# Fitting an antibody to a YbjN domain

How does an antibody grip a surface where greasy side chains lie among acids and exposed backbone? Covering the nonpolar parts releases water, but each polar group buried along with them needs a new partner. That is the problem posed by this site on a YbjN domain-containing protein from Robiginitomaculum sp.

Target sequence: MTAPRLFFALATNALLCLSAISASAEPGRTSRYTQQLYSSLTMQDAGETLDLLGLPYHAEAVNSGGVVANTRLVVADGLVWFMYGYNCQGRIESCPELQLRAVITPEQTTQEPSWDLDYWNRQNRFVRAYQSGSGKAVILEMDIYLAGGVALTNITDQILLWRQSLREFALYLKIP

Starting antibody Fv: VH: DVQLQESGPGLVKPSQSLSLTCTVTGYSITRGALYNWIRQFPGNKLEWMGYIFSAGMTSYNPSLKSRISITRDTSKNQFFLQLNSVTTEDTATYYCAILDSTPYYWGQGTLVTVSA VL: DIVLTQSPTIMSVSPGEKVTLTCSASSSVNSLIMYWYQQKPGSSPKVWIYSASKLESGVPARFSGSGSGTSYSLTISSMEAEDAASYFCLQASDSPQTFGGGTKLELK

The predicted pose of the binder on its target:
Amino acid sequence: MTAPRLFFALATNALLCLSAISASAEPGRTSRYTQQLYSSLTMQDAGETLDLLGLPYHAEAVNSGGVVANTRLVVADGLVWFMYGYNCQGRIESCPELQLRAVITPEQTTQEPSWDLDYWNRQNRFVRAYQSGSGKAVILEMDIYLAGGVALTNITDQILLWRQSLREFALYLKIP
Amino acid sequence: DVQLQESGPGLVKPSQSLSLTCTVTGYSITRGALYNWIRQFPGNKLEWMGYIFSAGMTSYNPSLKSRISITRDTSKNQFFLQLNSVTTEDTATYYCAILDSTPYYWGQGTLVTVSA
Amino acid sequence: DIVLTQSPTIMSVSPGEKVTLTCSASSSVNSLIMYWYQQKPGSSPKVWIYSASKLESGVPARFSGSGSGTSYSLTISSMEAEDAASYFCLQASDSPQTFGGGTKLELK
């Protein structure tokens, strides 16, 4: 806010004289920040973040390691991935942690996939890649931590980051 | 062009198993999509039965419970329906269908009659 | 399970008339995964409208779709003979996927 610094206003009163105001906030470019912060989401509410991005999804109950997880499953860009919650409170399904996951098998590539997942992980941020316990699949995952409060725009931006990372990973594995 | 063709016996006896094959051409079933079975009863009611997807995972309509099994053979570009312990109420036209990020591709349908 | 109710079950319409078909859901569904199918006798269902309002390739511009939440509609601005068919809505928002009971659209 301060105008250009004035020599005599360098004391506390310099605030009156000094700031060059940067007009970085244009009407059409300034977001009116009205976003509520969310420290957890139900899976229904998490699905609504996909709605904001225009991503069709299916509600799906998936058994993973003997635990049934309520997911939102997305079919996009020739890939299937899903979102689910961790540490959901009181079985009311409000979850402070979300995870995005894709499972890729060798049959999805035109040749044997490059398994140099260490190299890929060293070159890429935000997501992690690893081989399934059976060794027959490669898993890409991203976590979204909500505790402490997160705006919806941050959540949707992280989902977009996930989608880009997944596309790049699919290219790395040579999925057609 | 994407084409799906259902095949299998048109007549099945009660208490036996119904087995159908979906043969896919012009589309690889290794692609990330949902590979569905849907049936249409006499009187035109449609019922989603289930699908198979990535890494062979499946999702089934609870109304079919443990009677249904959907599997695939990616080397033949085929996926399969098995419905156990059929009754005359399972008489329907059975369709296979693929949902990717675009709208469904449907097969032509095959009538299966369950009759003594 | 989400129940989709379509009414009327049968509709007879003169050529050139405006047609509106409705699909009501027992609970809110995601309009992005609401579909309309057209089915002619002896043929499989064909996707006609996806994401509640987007026309499938090759669908005449006289068709439109709208709706959100629990209420969806398919509209034909001017009925033509080739539009006589059964129309089904489908939701894939909540498992299991469910279809409406259909509306048979007939030409008077």
């Amino acid at each position: 806010m301060t105008a250009p610094r004035l020599f005599f206003a360098l004391a506390t009163n310099a605030l009156l004289c000094l700031s060059a105001i940067s007009a970085s906030a244009e009407p059409g470019r300034t977001s009116r920040y009205t976003q509520q912060l969310y420290s957890s989401l139900t899976m229904q509410d998490a699905g609504e973040t996909l709605d904001l991005l225009g991503l069709p999804y299916h509600a799906e109950a998936v058994n993973s390691g003997g635990v049934v997880a309520n997911t939102r499953l997305v079919v996009a860009d020739g890939l299937v991935w899903f979102m689910y919650g961790y540490n959901c409170q009181g079985r009311i399904e409000s979850c402070p942690e979300l995870q995005l996951r894709a499972v890729i098998t060798p049959e999805q590539t035109t040749q044997e996939p490059s398994w140099d997942l260490d190299y890929w992980n060293r070159q890429n941020r935000f997501v992690r890649a690893y081989q399934s316990g059976s060794g027959k699949a490669v898993i890409l995952e991203m976590d979204i931590y909500l505790a402490g409060g997160v705006a919806l725009t941050n959540i949707t931006d992280q989902i977009l980051l996930w989608r880009q990372s997944l596309r790049e990973f699919a290219l790395y594995l040579k999925i057609p | 062009d994407v084409q799906l063709q259902e095949s299998g016996p048109g007549l099945v006896k009660p208490s036996q198993s119904l087995s159908l094959t979906c043969t896919v051409t012009g589309y690889s079933i290794t692609r990330g999509a949902l590979y569905n079975w849907i049936r249409q009863f006499p009187g035109n009611k449609l019922e989603w039965m289930g699908y198979i997807f990535s890494a062979g995972m499946t999702s089934y309509n609870p109304s079919l419970k443990s009677r249904i099994s959907i599997t695939r053979d990616t080397s033949k570009n085929q996926f399969f329906l098995q419905l156990n312990s059929v009754t005359t109420e399972d008489t329907a036209t059975y369709y296979c269908a693929i949902l990717d990020s675009t709208p469904y591709y449907w097969g032509q349908g095959t009538l299966v009659t369950v009759s003594a | 399970d989400i129940v989709l109710t379509q009414s009327p079950t049968i509709m007879s319409v003169s050529p050139g008339e405006k047609v509106t078909l409705t699909c009501s859901a027992s609970s809110s569904v995601n309009s992005l995964i609401m579909y309309w199918y057209q089915q002619k006798p002896g043929s499989s269902p064909k996707v006609w409208i996806y994401s509640a309002s987007k026309l499938e390739s090759g669908v005449p511009a006289r068709f439109s779709g709208s709706g959100s939440g629990t209420s969806y509609s398919l509209t034909i601005s001017s009925m033509e003979a080739e539009d006589a068919a059964s129309y089904f809505c489908l939701q894939a928002s909540d498992s299991p996927q469910t279809f409406g009971g259909g509306t048979k659209l007939e030409l008077k």

All structures and binding changes here are a model's predictions, not laboratory observations. H: and L: mark the antibody's heavy and light chains, and unprefixed residues belong to the target. Numbering is sequential along each chain, not by an antibody scheme. Each design is made from, and compared with, the best design so far.

## CDR-H2 and its surroundings

What does H:Ser54→Phe do in CDR-H2? Prediction: affinity falls. Serine only grazes Val80 and Val103, whereas the ring lies against both and against Phe82. These contacts look favorable and do not explain the loss, so the starting design stays.

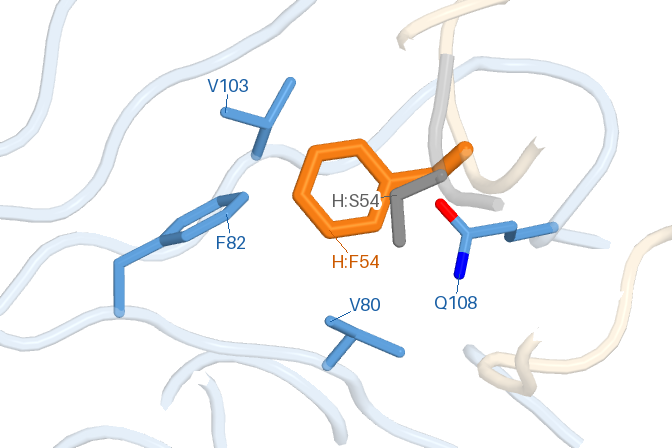
H:Ser54→Phe near Val80, Phe82, Val103 and Gln108, with the old side chain gray, the new one orange and target residues blue. In every panel, a dashed line is a polar contact in that particular model; the text counts only contacts that most of the models share.

What about H:Ser54→Asn? Prediction: affinity rises, and asparagine is carried forward. Its amide hydrogen-bonds to Gln108 and the Val103 backbone, while H:Phe53 and H:Met57 gain contact with Phe82. This position seems to favor a polar group long enough to reach those partners.

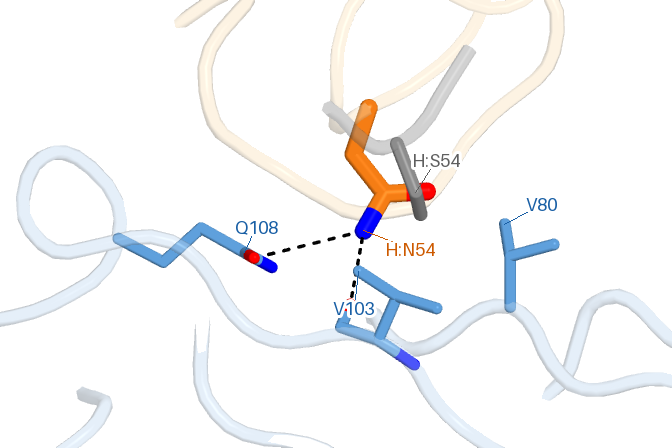
H:Ser54→Asn with Val80, Val103 and Gln108.

How does a design fare with H:Thr30→Tyr in CDR-H1, plus H:Tyr51→His and H:Ser59→Gly in CDR-H2? Prediction: it is far less likely to bind. H:Thr30 rested against Glu107, and the other two hydrogen-bonded to Glu60. The model cannot place the variant reliably, so its contacts are unknown. Disturbing both Glu60 partners is a plausible cause, but no mutation can be singled out.

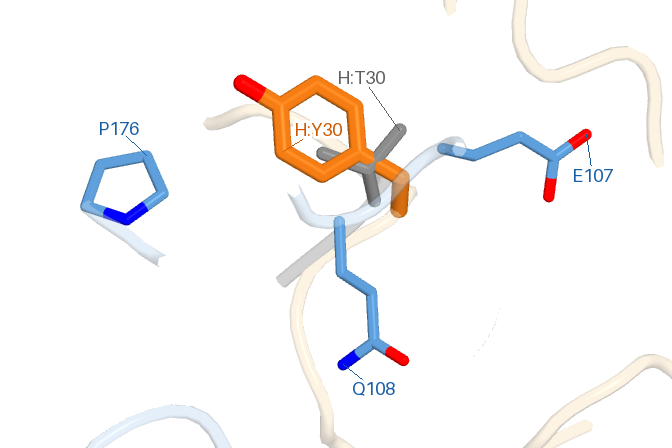
H:Thr30→Tyr with Glu107, Gln108 and Pro176.

What follows from H:Ala55→Phe and H:Gly56→Asp in CDR-H2, with L:Asp94→Ser in CDR-L3? Prediction: affinity increases, and all three are kept. Alanine hardly reached Val103 and Thr105, while phenylalanine covers the nonpolar patch of Val80, Phe82 and Val103. H:56 has no stable contact either way, and L:94 still just brushes Ala59. Burying the patch is an appealing explanation, though this design cannot apportion the credit.

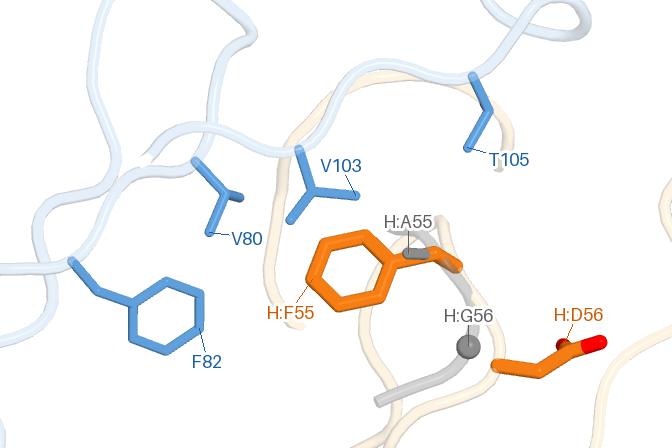
H:Ala55→Phe and H:Gly56→Asp with Val80, Phe82, Val103 and Thr105.

## CDR-H3

Does H:Pro103→Lys matter? Prediction: the design is superior by the score, so lysine stays. Neither residue holds a lasting contact with the target. Elsewhere, H:Arg31 meets Gly78 and L:Ser95 gains a hydrogen bond to Glu60, while L:Ile33 leaves Pro56. Removing proline's backbone constraint might let the loops settle differently, but direct contacts offer no explanation.

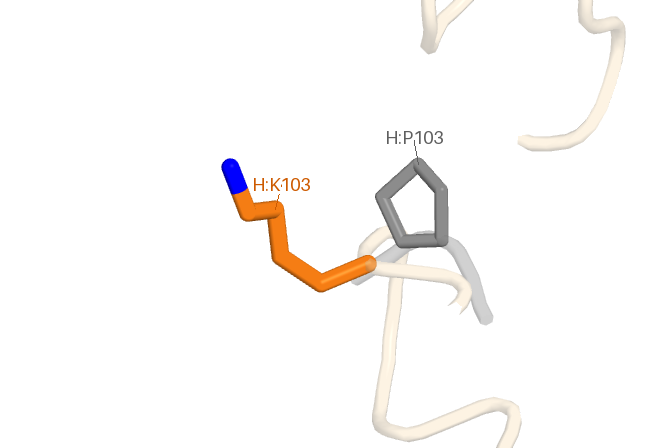
H:Pro103→Lys, with no target residue close enough to be drawn.

## Around Gly78 and Asp51

What happens when H:Gly32→Ala in CDR-H1 joins H:Tyr51→Arg and H:Ser59→Asn? Prediction: affinity falls sharply. Arginine forms a salt bridge with Glu60, and asparagine retains a hydrogen bond to it. Alanine touches Gly78, Leu79 and Val80, but lacks glycine's backbone-to-backbone hydrogen bond with Gly78. The H:Asn54 bond to Gln108 also goes. A new salt bridge evidently does not guarantee a net gain.

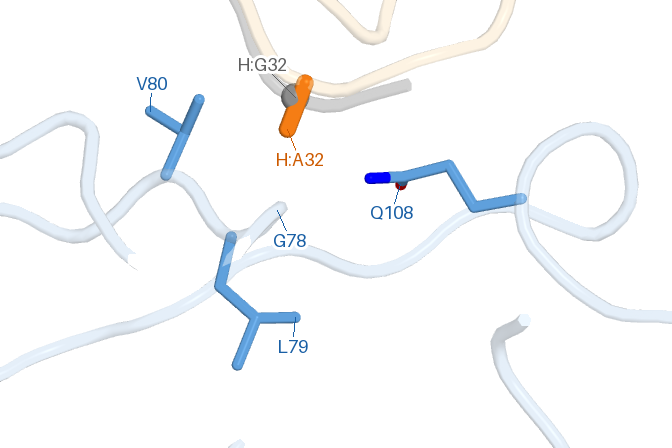
H:Gly32→Ala with Gly78, Leu79, Val80 and Gln108.

And H:Gly32→Lys alone? Prediction: the antibody is much less likely to bind. Lysine lies against Gly78 and Val80, and the backbone bond again disappears. H:Thr30, H:Arg31 and H:Leu34 each lose a contact, suggesting that the side chain displaces the loop.

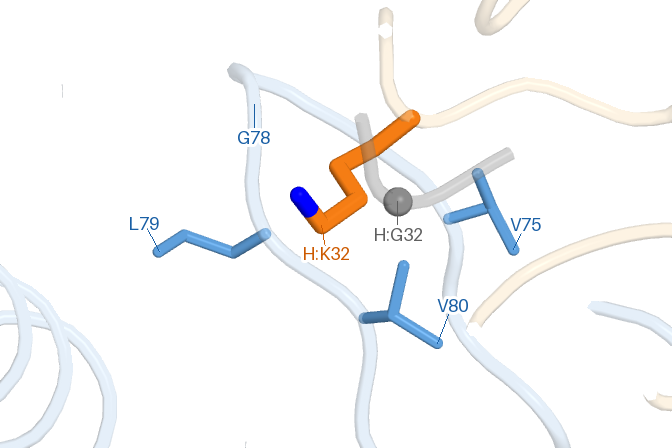
H:Gly32→Lys with Val75, Gly78, Leu79 and Val80.

What comes of H:Phe53→Asn and H:Asn54→Ser, together with L:Asn30→Arg in CDR-L1? Prediction: affinity decreases. Arginine turns a hydrogen bond with Asp51 into a salt bridge and also bonds to Tyr57. However, H:53 gives up most of its contact with Leu73, Val80 and Phe82, and H:54 loses its bond to Gln108. These losses may mask any benefit from arginine.

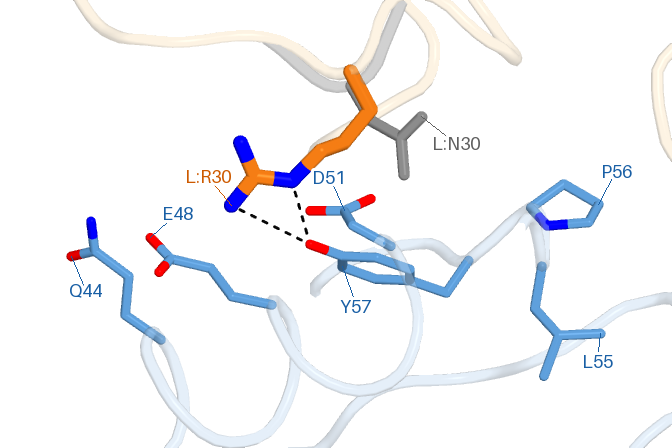
L:Asn30→Arg with Glu48, Asp51, Pro56 and Tyr57.

What does a methyl group add in CDR-H3, through H:Ser101→Thr? Prediction: affinity is about the same, and serine stays. Serine skims Pro56 and Val75. Threonine pairs its backbone with that of Val75, touches Ala76 and hydrogen-bonds to the Asp77 backbone. The new bonds may merely replace bonds to water.

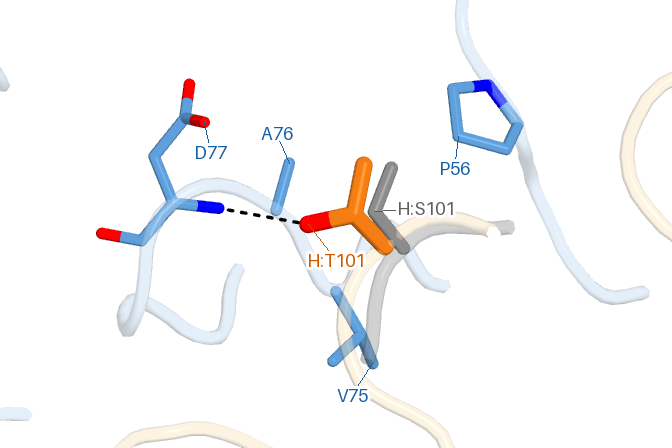
H:Ser101→Thr with Pro56, Val75, Ala76 and Asp77.

How does a nonpolar side chain do in CDR-H1, with H:Gly32→Leu? Prediction: affinity drops steeply. Leucine contacts Gly78, Leu79, Val80 and Gln108, yet the backbone bond and the same three neighboring contacts vanish, as with lysine. Since leucine is uncharged, bulk or backbone geometry is the likelier shared problem.

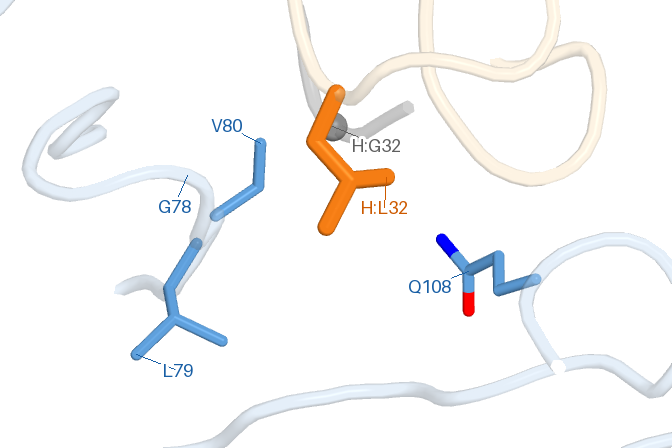
H:Gly32→Leu with Gly78, Leu79, Val80 and Gln108.

## Along the His58–Glu60 strand

What is the effect of H:Tyr51→Leu? Prediction: the design is inferior by the score. Tyrosine hydrogen-bonds to Glu60, whereas leucine scarcely reaches it and has no side-chain donor. H:Phe55 also slips from Val80 and Phe82 toward Thr105. Tyrosine may both satisfy the carboxylate and help position CDR-H2.

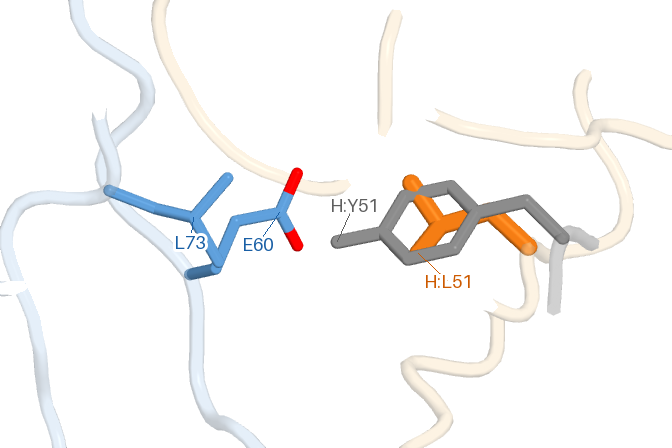
H:Tyr51→Leu with Glu60 and Leu73.

What if H:Leu99→Ile in CDR-H3 accompanies L:Ser93→Pro and L:Ser95→Asp in CDR-L3? Prediction: binding becomes far less likely. H:Leu99 lightly touched His58 and Val75. Both serines paired with the Ala59 backbone, and L:Ser95 also bonded to Glu60. No dependable bound structure emerges for the variant. Proline lacks a backbone NH and aspartate could repel Glu60, but these remain possible causes only.

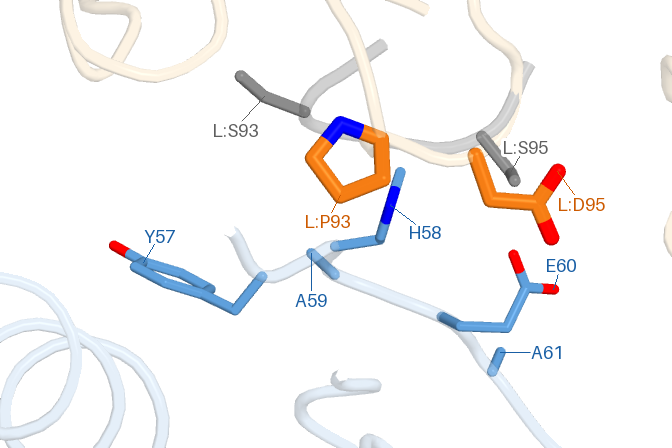
L:Ser93→Pro and L:Ser95→Asp, laid onto the earlier design's pose, with His58, Ala59 and Glu60.

How does H:Tyr51→Leu behave alongside H:Phe55→Trp and L:Asn30→Leu? Prediction: affinity decreases. H:51 again loses its Glu60 bond. Tryptophan keeps Val103 but trades Val80 and Phe82 for Thr105 and Ala137. L:Leu30 touches Asp51 and Tyr57 without asparagine's hydrogen bond. Because H:Tyr51→Leu is unfavorable alone, the other two cannot be judged separately.

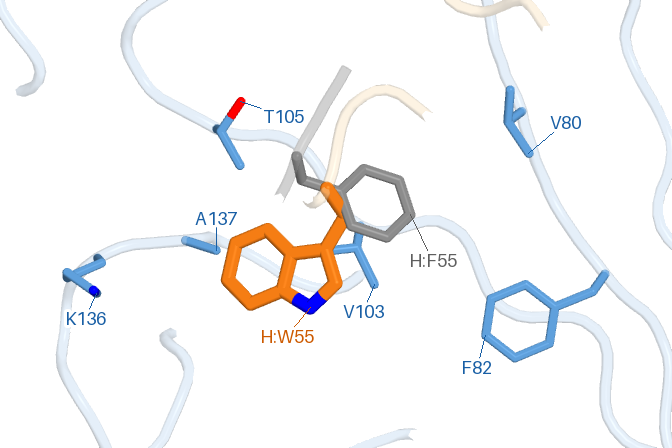
H:Phe55→Trp with Val80, Phe82, Val103, Thr105 and Ala137.

## CDR-H1 and the light-chain loops

What does an amide do, in H:Gly32→Gln? Prediction: affinity falls, though less than with lysine or leucine. Glutamine hydrogen-bonds to Gln108 and the backbones of Val80 and Val103. Still, the Gly78 bond is lost, and H:Phe53 leaves Val80. The new bonds seem to repay only part of the cost of replacing glycine.

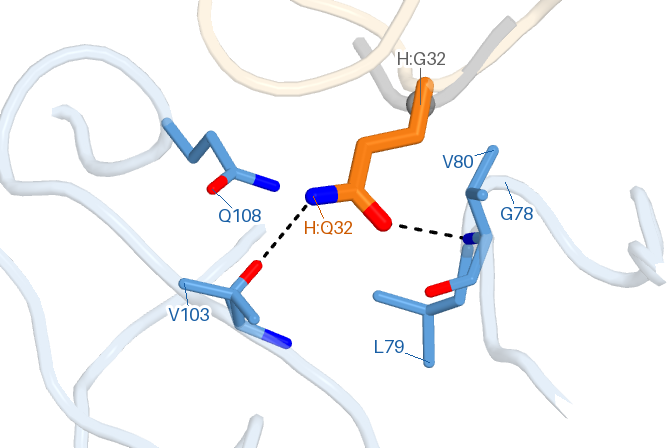
H:Gly32→Gln with Gly78, Val80, Val103 and Gln108.

Next door, what about H:Arg31→Lys? Prediction: affinity is essentially unchanged, and arginine remains. Arginine rests against Gly78, while lysine only brushes Gly78 and Gln108. The charge is conserved, and the closer contact appears to contribute little.

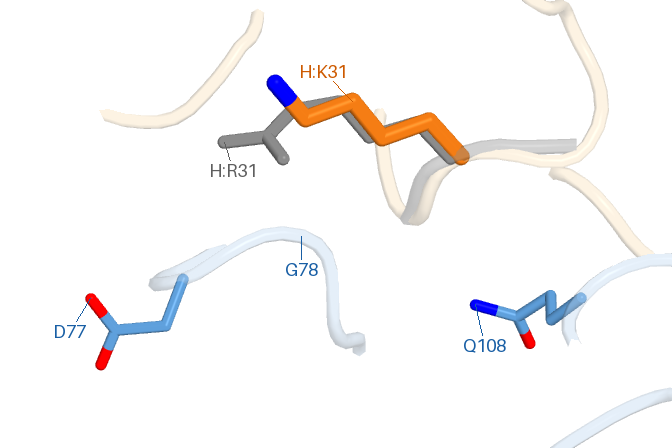
H:Arg31→Lys with Asp77, Gly78 and Gln108.

How does CDR-L1 respond to L:Leu32→Lys? Prediction: the design is roughly level by the score, so leucine is retained. Lysine keeps the contacts with Gly54 and Pro56 but loses Leu55. Its hydrocarbon stem can probably stand in for leucine, with the charge left in water.

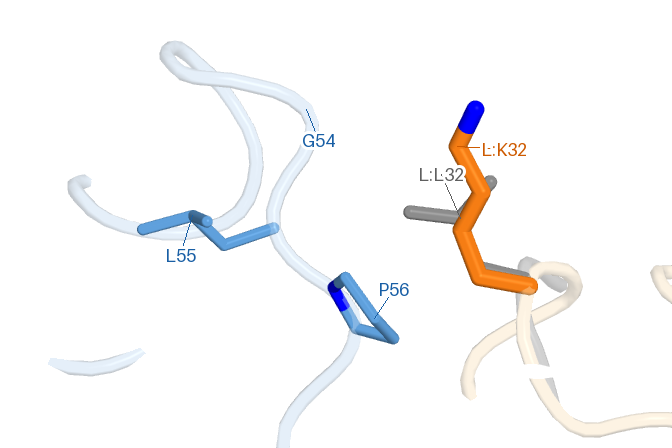
L:Leu32→Lys with Gly54, Leu55 and Pro56.

What does L:Ala92→Asn do in CDR-L3? Prediction: the antibody is less likely to bind. The hydrogen bond from its backbone to His58 survives, and asparagine adds contact with that residue. However, L:Ser95 loses its Glu60 bond, and two heavy-chain contacts go. The larger side chain may nudge the antibody out of position.

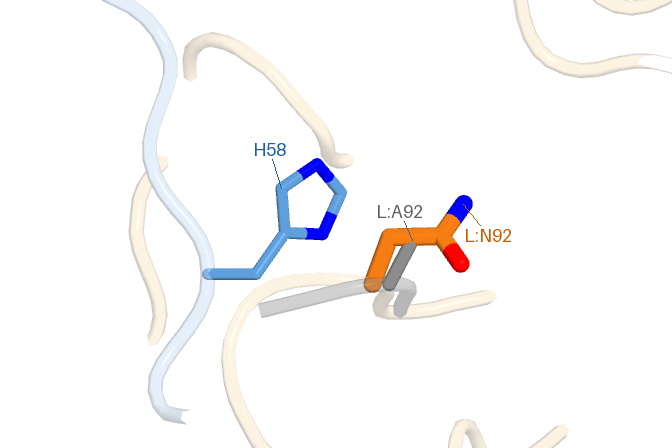
L:Ala92→Asn with His58.

## The assembled interface

The best design overall carries H:Ser54→Asn, H:Ala55→Phe, H:Gly56→Asp, H:Pro103→Lys and L:Asp94→Ser. Its predicted affinity is far above that of the starting design, and the model is confident of its interface.

Best design: VH: DVQLQESGPGLVKPSQSLSLTCTVTGYSITRGALYNWIRQFPGNKLEWMGYIFNFDMTSYNPSLKSRISITRDTSKNQFFLQLNSVTTEDTATYYCAILDSTKYYWGQGTLVTVSA VL: DIVLTQSPTIMSVSPGEKVTLTCSASSSVNSLIMYWYQQKPGSSPKVWIYSASKLESGVPARFSGSGSGTSYSLTISSMEAEDAASYFCLQASSSPQTFGGGTKLELK

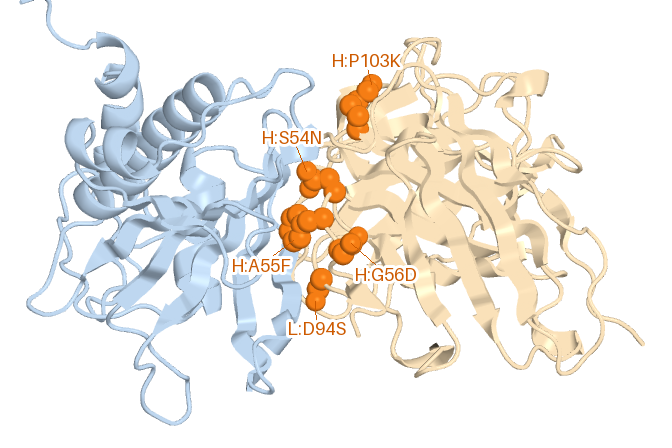
The whole final complex, with the target pale blue, the antibody pale orange and side chains that differ from the start as orange spheres.

So what does this target want? The predictions favor nonpolar cover for its nonpolar strands: H:Leu34 on Leu73 and Val75, H:Phe53 on Leu73, Val80 and Phe82, and H:Phe55 on Val80, Phe82 and Val103. Beside that patch, they favor asparagine at H:54, within reach of Gln108.

The acids have polar partners. H:Tyr51, H:Ser59 and L:Ser95 hydrogen-bond to Glu60, L:Asn30 bonds to Asp51, and Glu107 meets H:Thr30 and forms a salt bridge with framework H:Arg72. Small residues suit the places where the antibody's backbone makes the bond: H:Gly32 at Gly78, L:Ala92 at His58, and L:Ser93 and L:Ser95 at Ala59. Lysine is preferred to proline at H:103, while H:31, H:101 and L:32 tolerate the substitutions tried.

The predictions argue against phenylalanine at H:54, leucine at H:51, asparagine at L:92 and, above all, a side chain at H:32. They give little reason to trade an established hydrogen bond for extra contact alone.